# A nanobody against bacterial S-adenosylmethionine decarboxylase proenzyme

Target sequence: MGKALGRHILLELSGCPYALLNDVEYVRKSLLEAAERAQVTIISDSFNMFNPHGVSGMVIIAESHISIHTWPEYGYAAIDVFTCGDSALPERAVEYLVEAFQPEEYTTYVVKRGILREEIPQAACEIDTRRVSCAG

Starting nanobody (VHH): QVQLQESGGGLVQPGGSLRLSCAASGDNLDLRVAGWYRQSPGKQRELVATILESGLAHHVYSVKGRFTISRENAKNAWYLQMNSLKPEDTGVYYCHAMGLFGRRSWGQGTQVTVSS

In silico complex, binder last:
Amino acid sequence: MGKALGRHILLELSGCPYALLNDVEYVRKSLLEAAERAQVTIISDSFNMFNPHGVSGMVIIAESHISIHTWPEYGYAAIDVFTCGDSALPERAVEYLVEAFQPEEYTTYVVKRGILREEIPQAACEIDTRRVSCAG
Amino acid sequence: QVQLQESGGGLVQPGGSLRLSCAASGDNLDLRVAGWYRQSPGKQRELVATILESGLAHHVYSVKGRFTISRENAKNAWYLQMNSLKPEDTGVYYCHAMGLFGRRSWGQGTQVTVSS
Repeated sequence: MGKALGRHILLELSGCPYALLNDVEYVRKSLLEAAERAQVTIISDSFNMFNPHGVSGMVIIAESHISIHTWPEYGYAAIDVFTCGDSALPERAVEYLVEAFQPEEYTTYVVKRGILREEIPQAACEIDTRRVSCAG
Repeated sequence: QVQLQESGGGLVQPGGSLRLSCAASGDNLDLRVAGWYRQSPGKQRELVATILESGLAHHVYSVKGRFTISRENAKNAWYLQMNSLKPEDTGVYYCHAMGLFGRRSWGQGTQVTVSS
């Protein structure tokens, strides 16, 4: 059975409310709570607010990291949740972040990292696209 | 099917206060996100405040410090305490929810008028 060192979930959020993506403290608190939900060990965080809009940030965890960059002007955020180890639950972070930023749609890519056998399979990436709301 | 009922709107003087309430009813209530939107005359509906099941809240800049959203998860209800009201806050306020599987629900709206 093949074993990967880590799982890397890339999360695309589309149709998010501008105000949620353009508030650096809200973004920071959301990622910190997502990390708690993923049952990982938070080490530090760093977040930056750009002028006139946008947030970029990262939470360093013992298991790797969770990071984000927002484009509030497009209602878009790019997030990655990278974890190693058997106890981490990165899907819980993804669930929470979708709730926190309230996108009209989102897509996840699940990538296995650090595959230590001599195969590089096309199946190392799984794609899932979901529409989480009906816009009113 | 989730149904949302607002209450607490009305006419108030500048500097006054109102408390809006939203009660959710229906089948399969699992309200992950609760919020309030408003629509001012001649403008599009805009987010005012939102609160997650976890208790994490967001208030838009124009109301921060004056409005406070809260929720009672056990009652499937949430509230908007509006203090220091300004004429610019005049509009129709809609409660909003997003449930499991992304289903969004809206109330019918309650009028808030801030006028001297």

The site spanned two largely helical stretches of the target. One included A19, L20, D23 and Y26, and the other ran from E95 through Y96, E99 and A100 into a loop carrying Q102 and P103. The binder met them with its three CDR loops and some framework residues. Numbering is sequential along each chain and follows no antibody scheme.

All structures and binding effects here are model predictions, and experiments might show otherwise. Each design carried one swap in the template, meaning the best design up to that point.

## Facing the target's Y96, E99 and Q102

V33A, in CDR1, left predicted binding about unchanged. Valine had rested against the target's E99 and Q102, whereas alanine hardly reached them. That packing apparently contributed little, and the template kept valine.

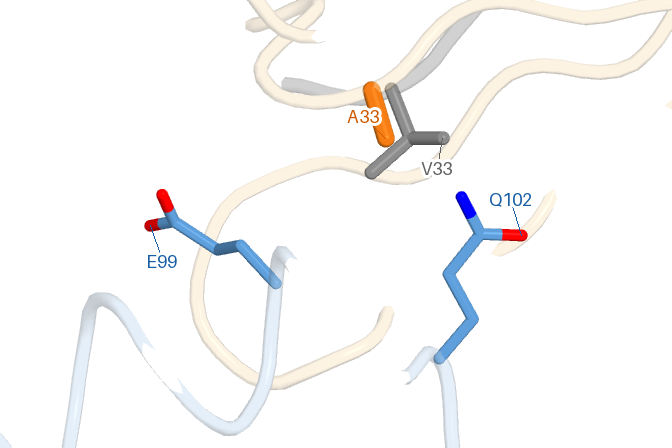
V33A beside the target's E99 and Q102, with the old side chain gray, the new one orange and target residues blue. Here and below, any dashes link polar atoms that lie close in one sampled model; the discussion ignores those that don't recur across predictions.

With L52A, in CDR2, predicted affinity fell steeply. Leucine had lain against the target's Y96 and A100, and the alanine design could not be placed reliably. A lone methyl group probably left too much of this nonpolar surface uncovered.

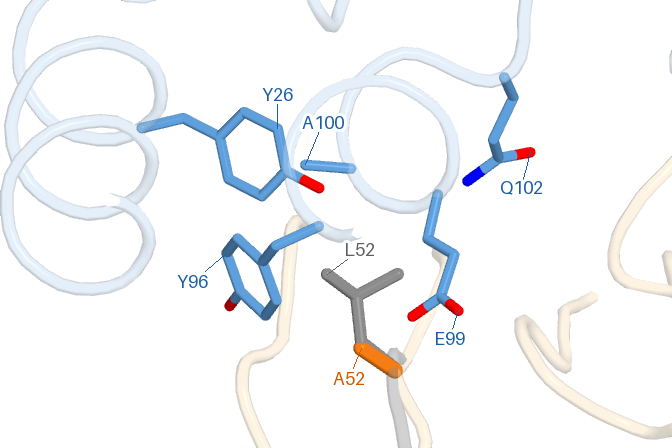
L52A laid onto the template's pose, with the target's Y26, Y96, E99, A100 and Q102.

S54A, also in CDR2, came out far behind in the prediction. Serine had formed a hydrogen bond with the target's Y96, and without it no dependable binding mode emerged. The swap removed only a hydroxyl, which suggested that this bond helped position the loop.

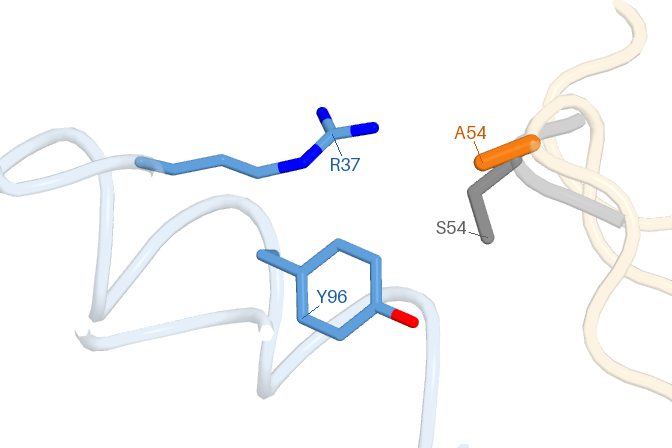
S54A with the target's R37 and Y96.

## The edge of CDR1 and the target's Y26 patch

N28D, in CDR1, made predicted binding stronger. Neither asparagine nor aspartate touched the target consistently, so the contacts did not explain the gain. This design became the template.

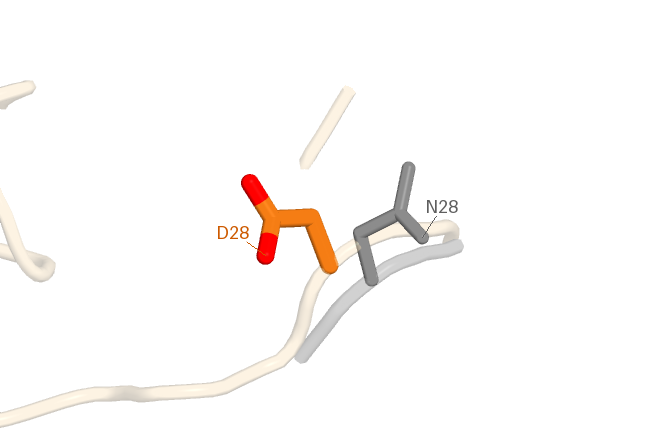
N28D, with no target residue near enough to be drawn.

The modelled interface deteriorated with L56I, in CDR2. Leucine had packed against the target's Y26 and K29, while isoleucine kept Y26 but met the target's E33 in place of K29. The binder's M98 also lost its packing on the target's E99. Isoleucine branches closer to the backbone, and that difference in shape may have shifted the fit.

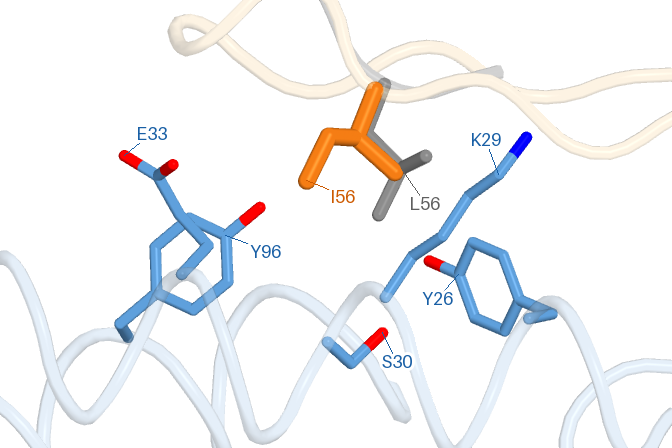
L56I among the target's Y26, K29, S30, E33 and Y96.

L56Y made predicted binding much weaker. Leucine's contacts with the target's Y26 and K29 gave way to an uncertain pose. A rigid ring was perhaps too bulky for a space that suited leucine.

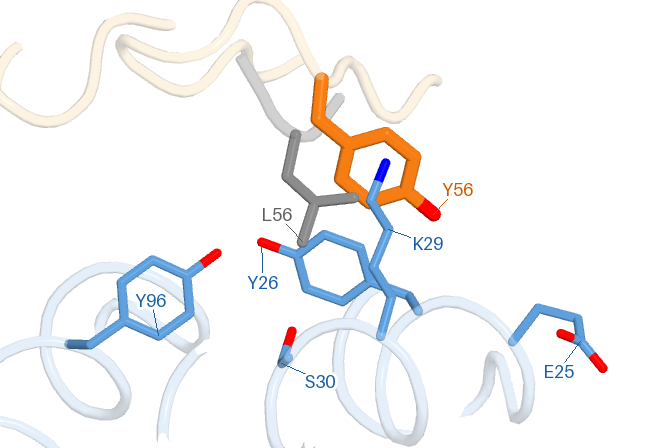
L56Y with the target's E25, Y26, K29, S30 and Y96.

With H58F, in CDR2, predicted affinity rose sharply. Histidine had packed against the target's A19, L20, D23 and Y26, and had hydrogen-bonded to D23 and the backbone of A19. Phenylalanine kept the packing and made neither bond. The largely nonpolar patch seemed to reward a hydrophobic ring more than those bonds, perhaps because burying histidine costs it favorable interactions with water. The template now carried N28D+H58F.

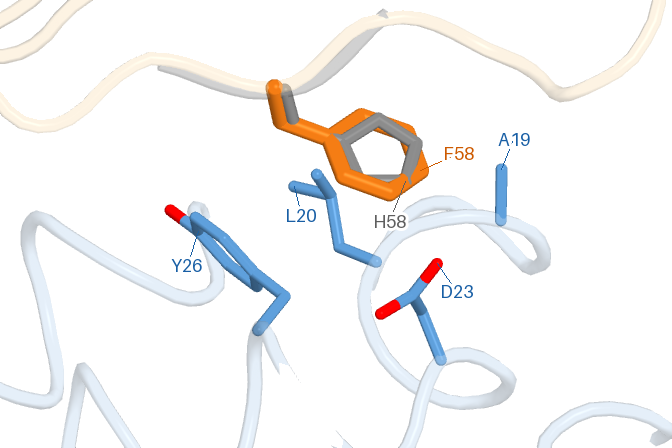
H58F against the target's A19, L20, D23 and Y26.

## The middle of CDR2

S54A, repeated on this template, lowered predicted affinity. Serine had both packed against and hydrogen-bonded to the target's Y96, whereas alanine only grazed the target's R37. The penalty was milder than before, possibly because the rest of the interface held more firmly, but both backgrounds favored the hydroxyl.

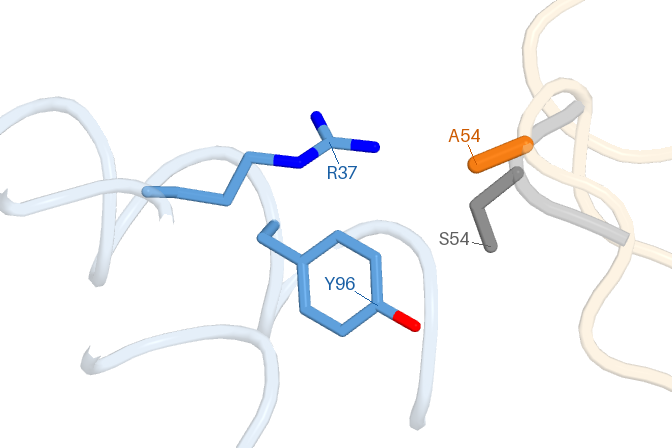
S54A in the N28D+H58F template, near the target's R37 and Y96.

The T50Y design finished far behind in the prediction. Threonine had hydrogen-bonded to the target's Q102, and with tyrosine the complex had no trustworthy arrangement. Both residues carry a hydroxyl, but tyrosine holds it much farther out, on a ring that probably crowded the interface.

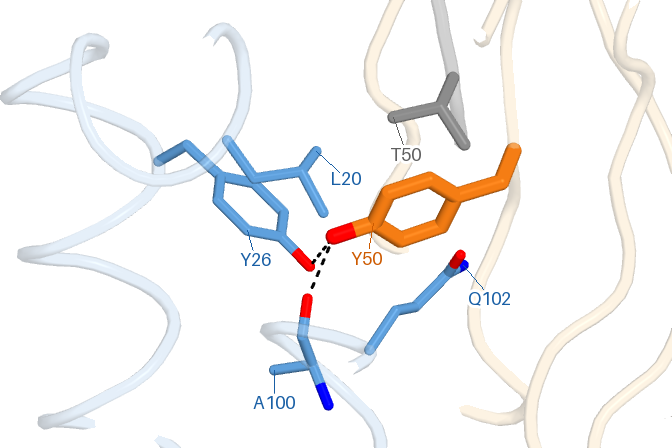
T50Y with the target's L20, Y26, A100 and Q102.

Predicted affinity dropped heavily with L56R. Leucine had sat against the target's Y26 and K29, while the arginine design had no well-defined pose. A long, positive side chain was plausibly a poor neighbor for K29. Taken with isoleucine and tyrosine, this suggested that the position depended on leucine's particular shape and nonpolar character.

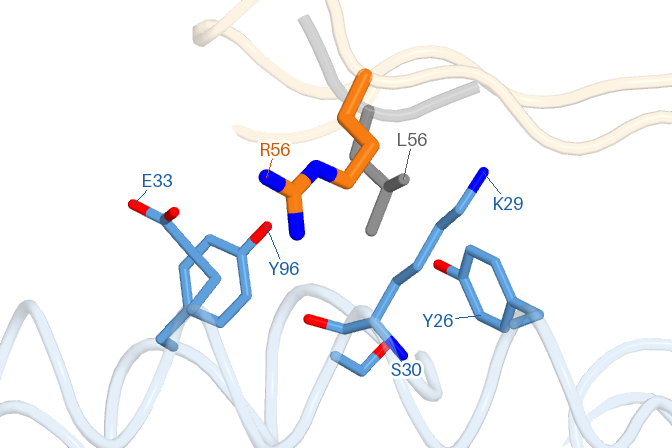
L56R laid onto the template's pose, with the target's Y26, K29, S30, E33 and Y96.

L52I caused the modelled interface to deteriorate severely. Isoleucine still packed against the target's Y96 and A100, as leucine had, but the binder's S54 lost its hydrogen bond to Y96. The altered branching may have nudged the loop out of alignment. With alanine also disfavored, position 52 appeared to need both leucine's bulk and its geometry.

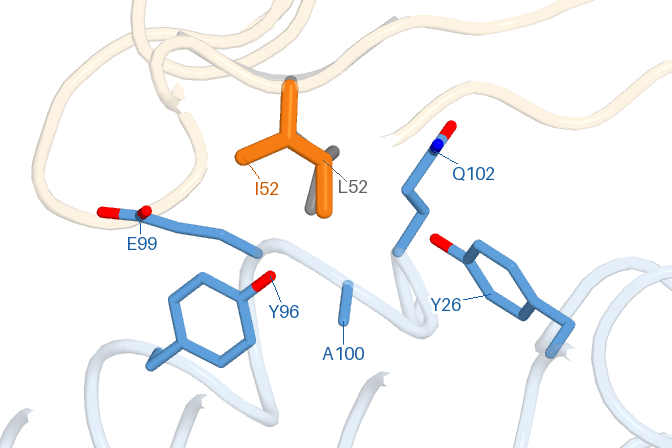
L52I among the target's Y26, Y96, E99, A100 and Q102.

## Contacts from CDR1, CDR2 and CDR3

Predicted binding was weaker with V33N. Asparagine traded valine's packing on the target's E99 and Q102 for a hydrogen bond to the E99 backbone, and the binder's Y37 gained a bond to Q102. However, the binder's S54 lost its bond to the target's Y96, and the binder's R32 came close to the target's R37, pairing two positive charges. Since alanine had been tolerated here, this rearrangement was a likelier cause than the lost packing.

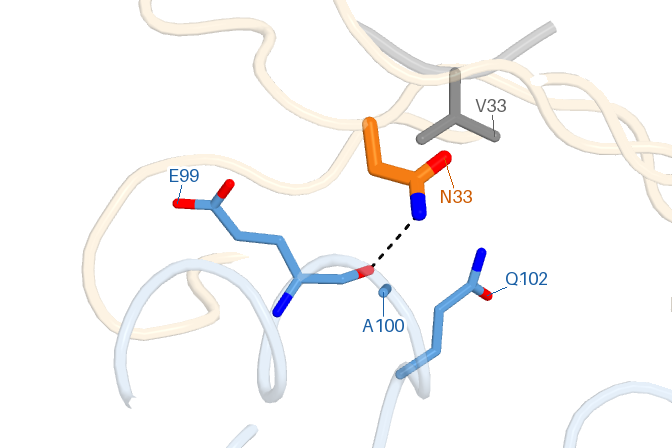
V33N beside the target's E99, A100 and Q102.

R104G, in CDR3, came out behind in the prediction. Arginine had hydrogen-bonded to the target's backbone at Q102 and P103, while glycine merely brushed the target's S133. The binder's framework residue L47 also lost its packing against the target's L20. Removing the side chain probably loosened the hold on the Q102 loop.

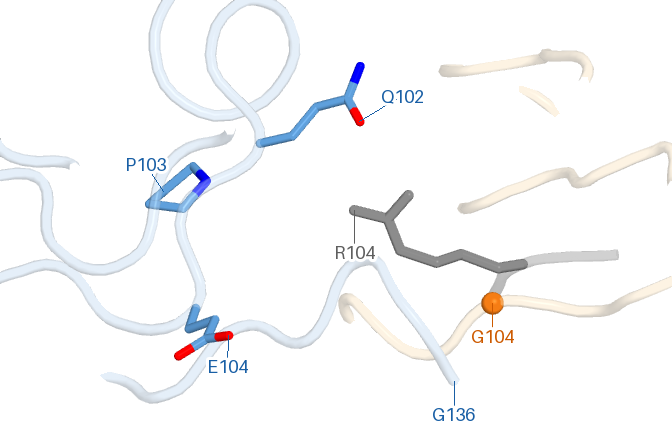
R104G with the target's Q102, P103, E104 and G136.

R104W scarcely moved predicted affinity. Tryptophan packed against the target's Q102 in place of arginine's backbone bonds. Elsewhere, the binder's K64 gained a salt bridge with the target's D23, while the binder's R32 approached the like-charged R37 of the target. These changes may have offset one another. Set beside glycine, the result suggested that a large side chain reaching the loop mattered more than its charge. Arginine stayed in the template.

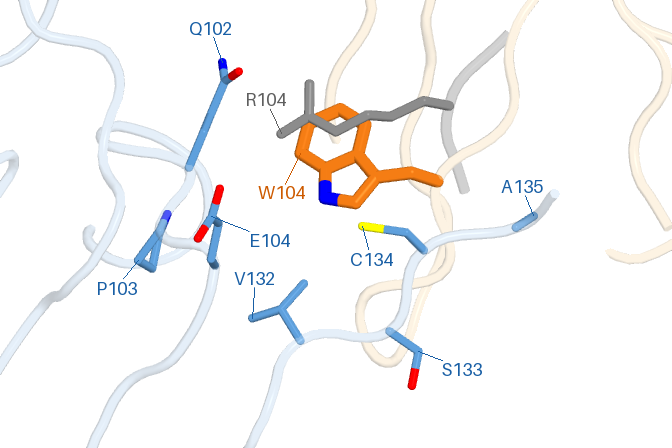
R104W with the target's Q102, P103, E104 and V132 to A135.

F58N, back in CDR2, made predicted binding far weaker. Phenylalanine had covered the target's A19, L20, D23 and Y26, and the asparagine design could not be positioned with confidence. The order of phenylalanine, then histidine, then asparagine fitted a patch that preferred a broad, nonpolar surface.

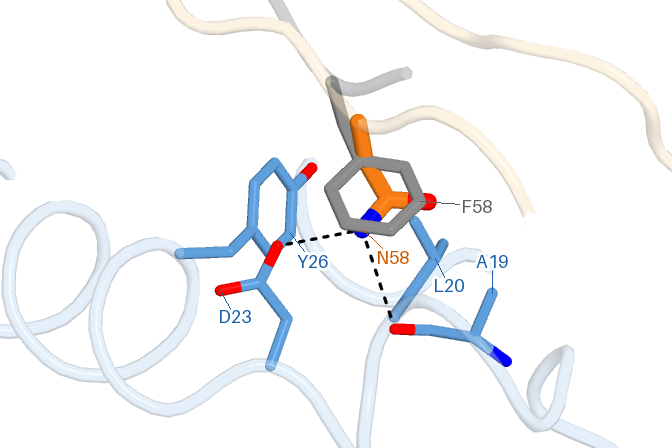
F58N facing the target's A19, L20, D23 and Y26.

The L100H design, altered in CDR3, came out roughly level in the prediction. Leucine had made only glancing contact with the target's E95, and histidine formed a hydrogen bond to it. A bond at the rim may gain little when water can satisfy the same groups. The swap was not carried forward.

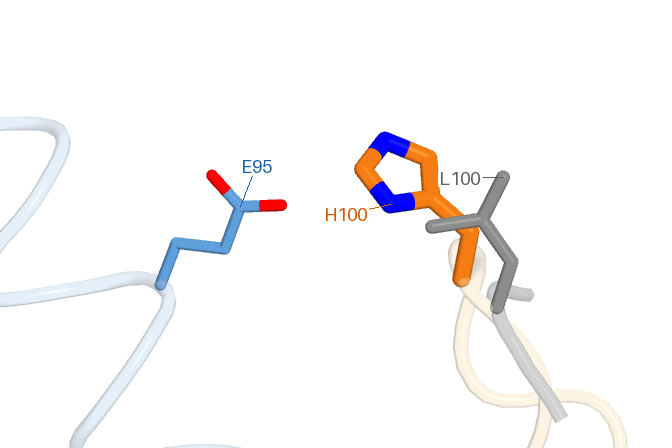
L100H next to the target's E95.

With R32D, in CDR1, the modelled interface deteriorated drastically. Arginine had formed salt bridges with the target's E95 and E99 and packed against E99, while aspartate yielded no credible pose. A short, negative side chain would lose those bridges and probably repel both glutamates.

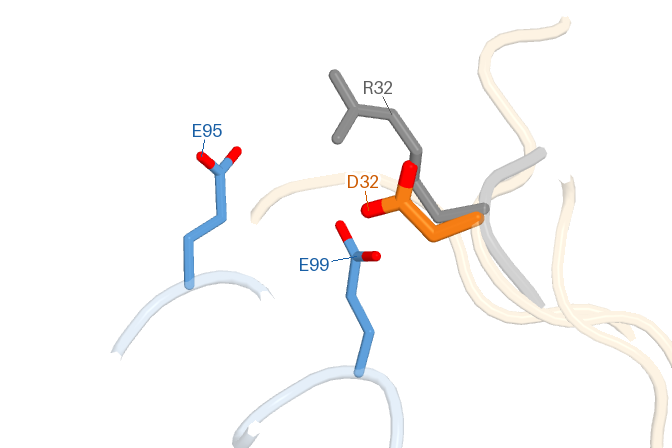
R32D laid onto the template's pose, with the target's E95 and E99.

## What the target asked of a binder

The best design carried N28D+H58F. It came out far ahead of the starting nanobody in the prediction, and its interface was modelled with confidence.

Its sequence: QVQLQESGGGLVQPGGSLRLSCAASGDDLDLRVAGWYRQSPGKQRELVATILESGLAFHVYSVKGRFTISRENAKNAWYLQMNSLKPEDTGVYYCHAMGLFGRRSWGQGTQVTVSS

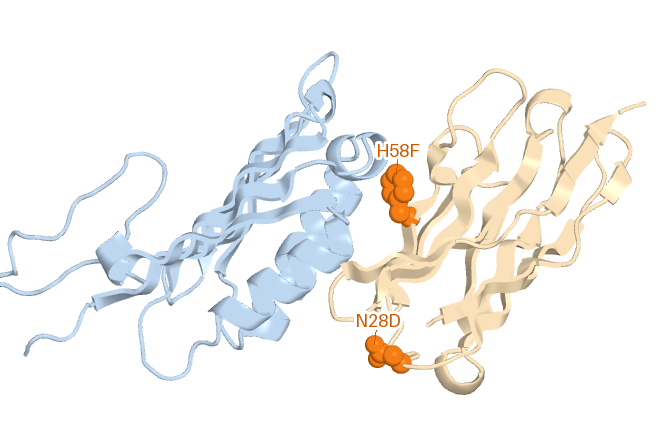
The whole complex, with the target pale blue, the binder pale orange and the side chains that differ from the start as orange spheres.

The predictions favored an interface carried mainly by CDR2. They preferred a nonpolar aromatic ring at binder position 58, over the target's A19, L20, D23 and Y26. Leucine was favored both at 52, against the target's Y96 and A100, and at 56, against its Y26 and K29. Small hydroxyl-bearing side chains suited 50 and 54, bonding to the target's Q102 and Y96 respectively.

Outside CDR2, the predictions favored arginine at binder position 32, facing the target's E95 and E99, and a large side chain at 104, reaching the Q102 loop. Position 33 accepted valine or alanine, position 100 accepted leucine or histidine, and aspartate was preferred at 28 for no visible reason.

They disfavored a negative charge at 32, tyrosine at 50 or 56, arginine at 56, asparagine at 33 or 58, and trimming the side chains at 52, 54 or 104. Even isoleucine was a poor substitute for either CDR2 leucine. Across these designs, well-fitted nonpolar packing and a few well-placed polar contacts appeared to matter more than added hydrogen bonds.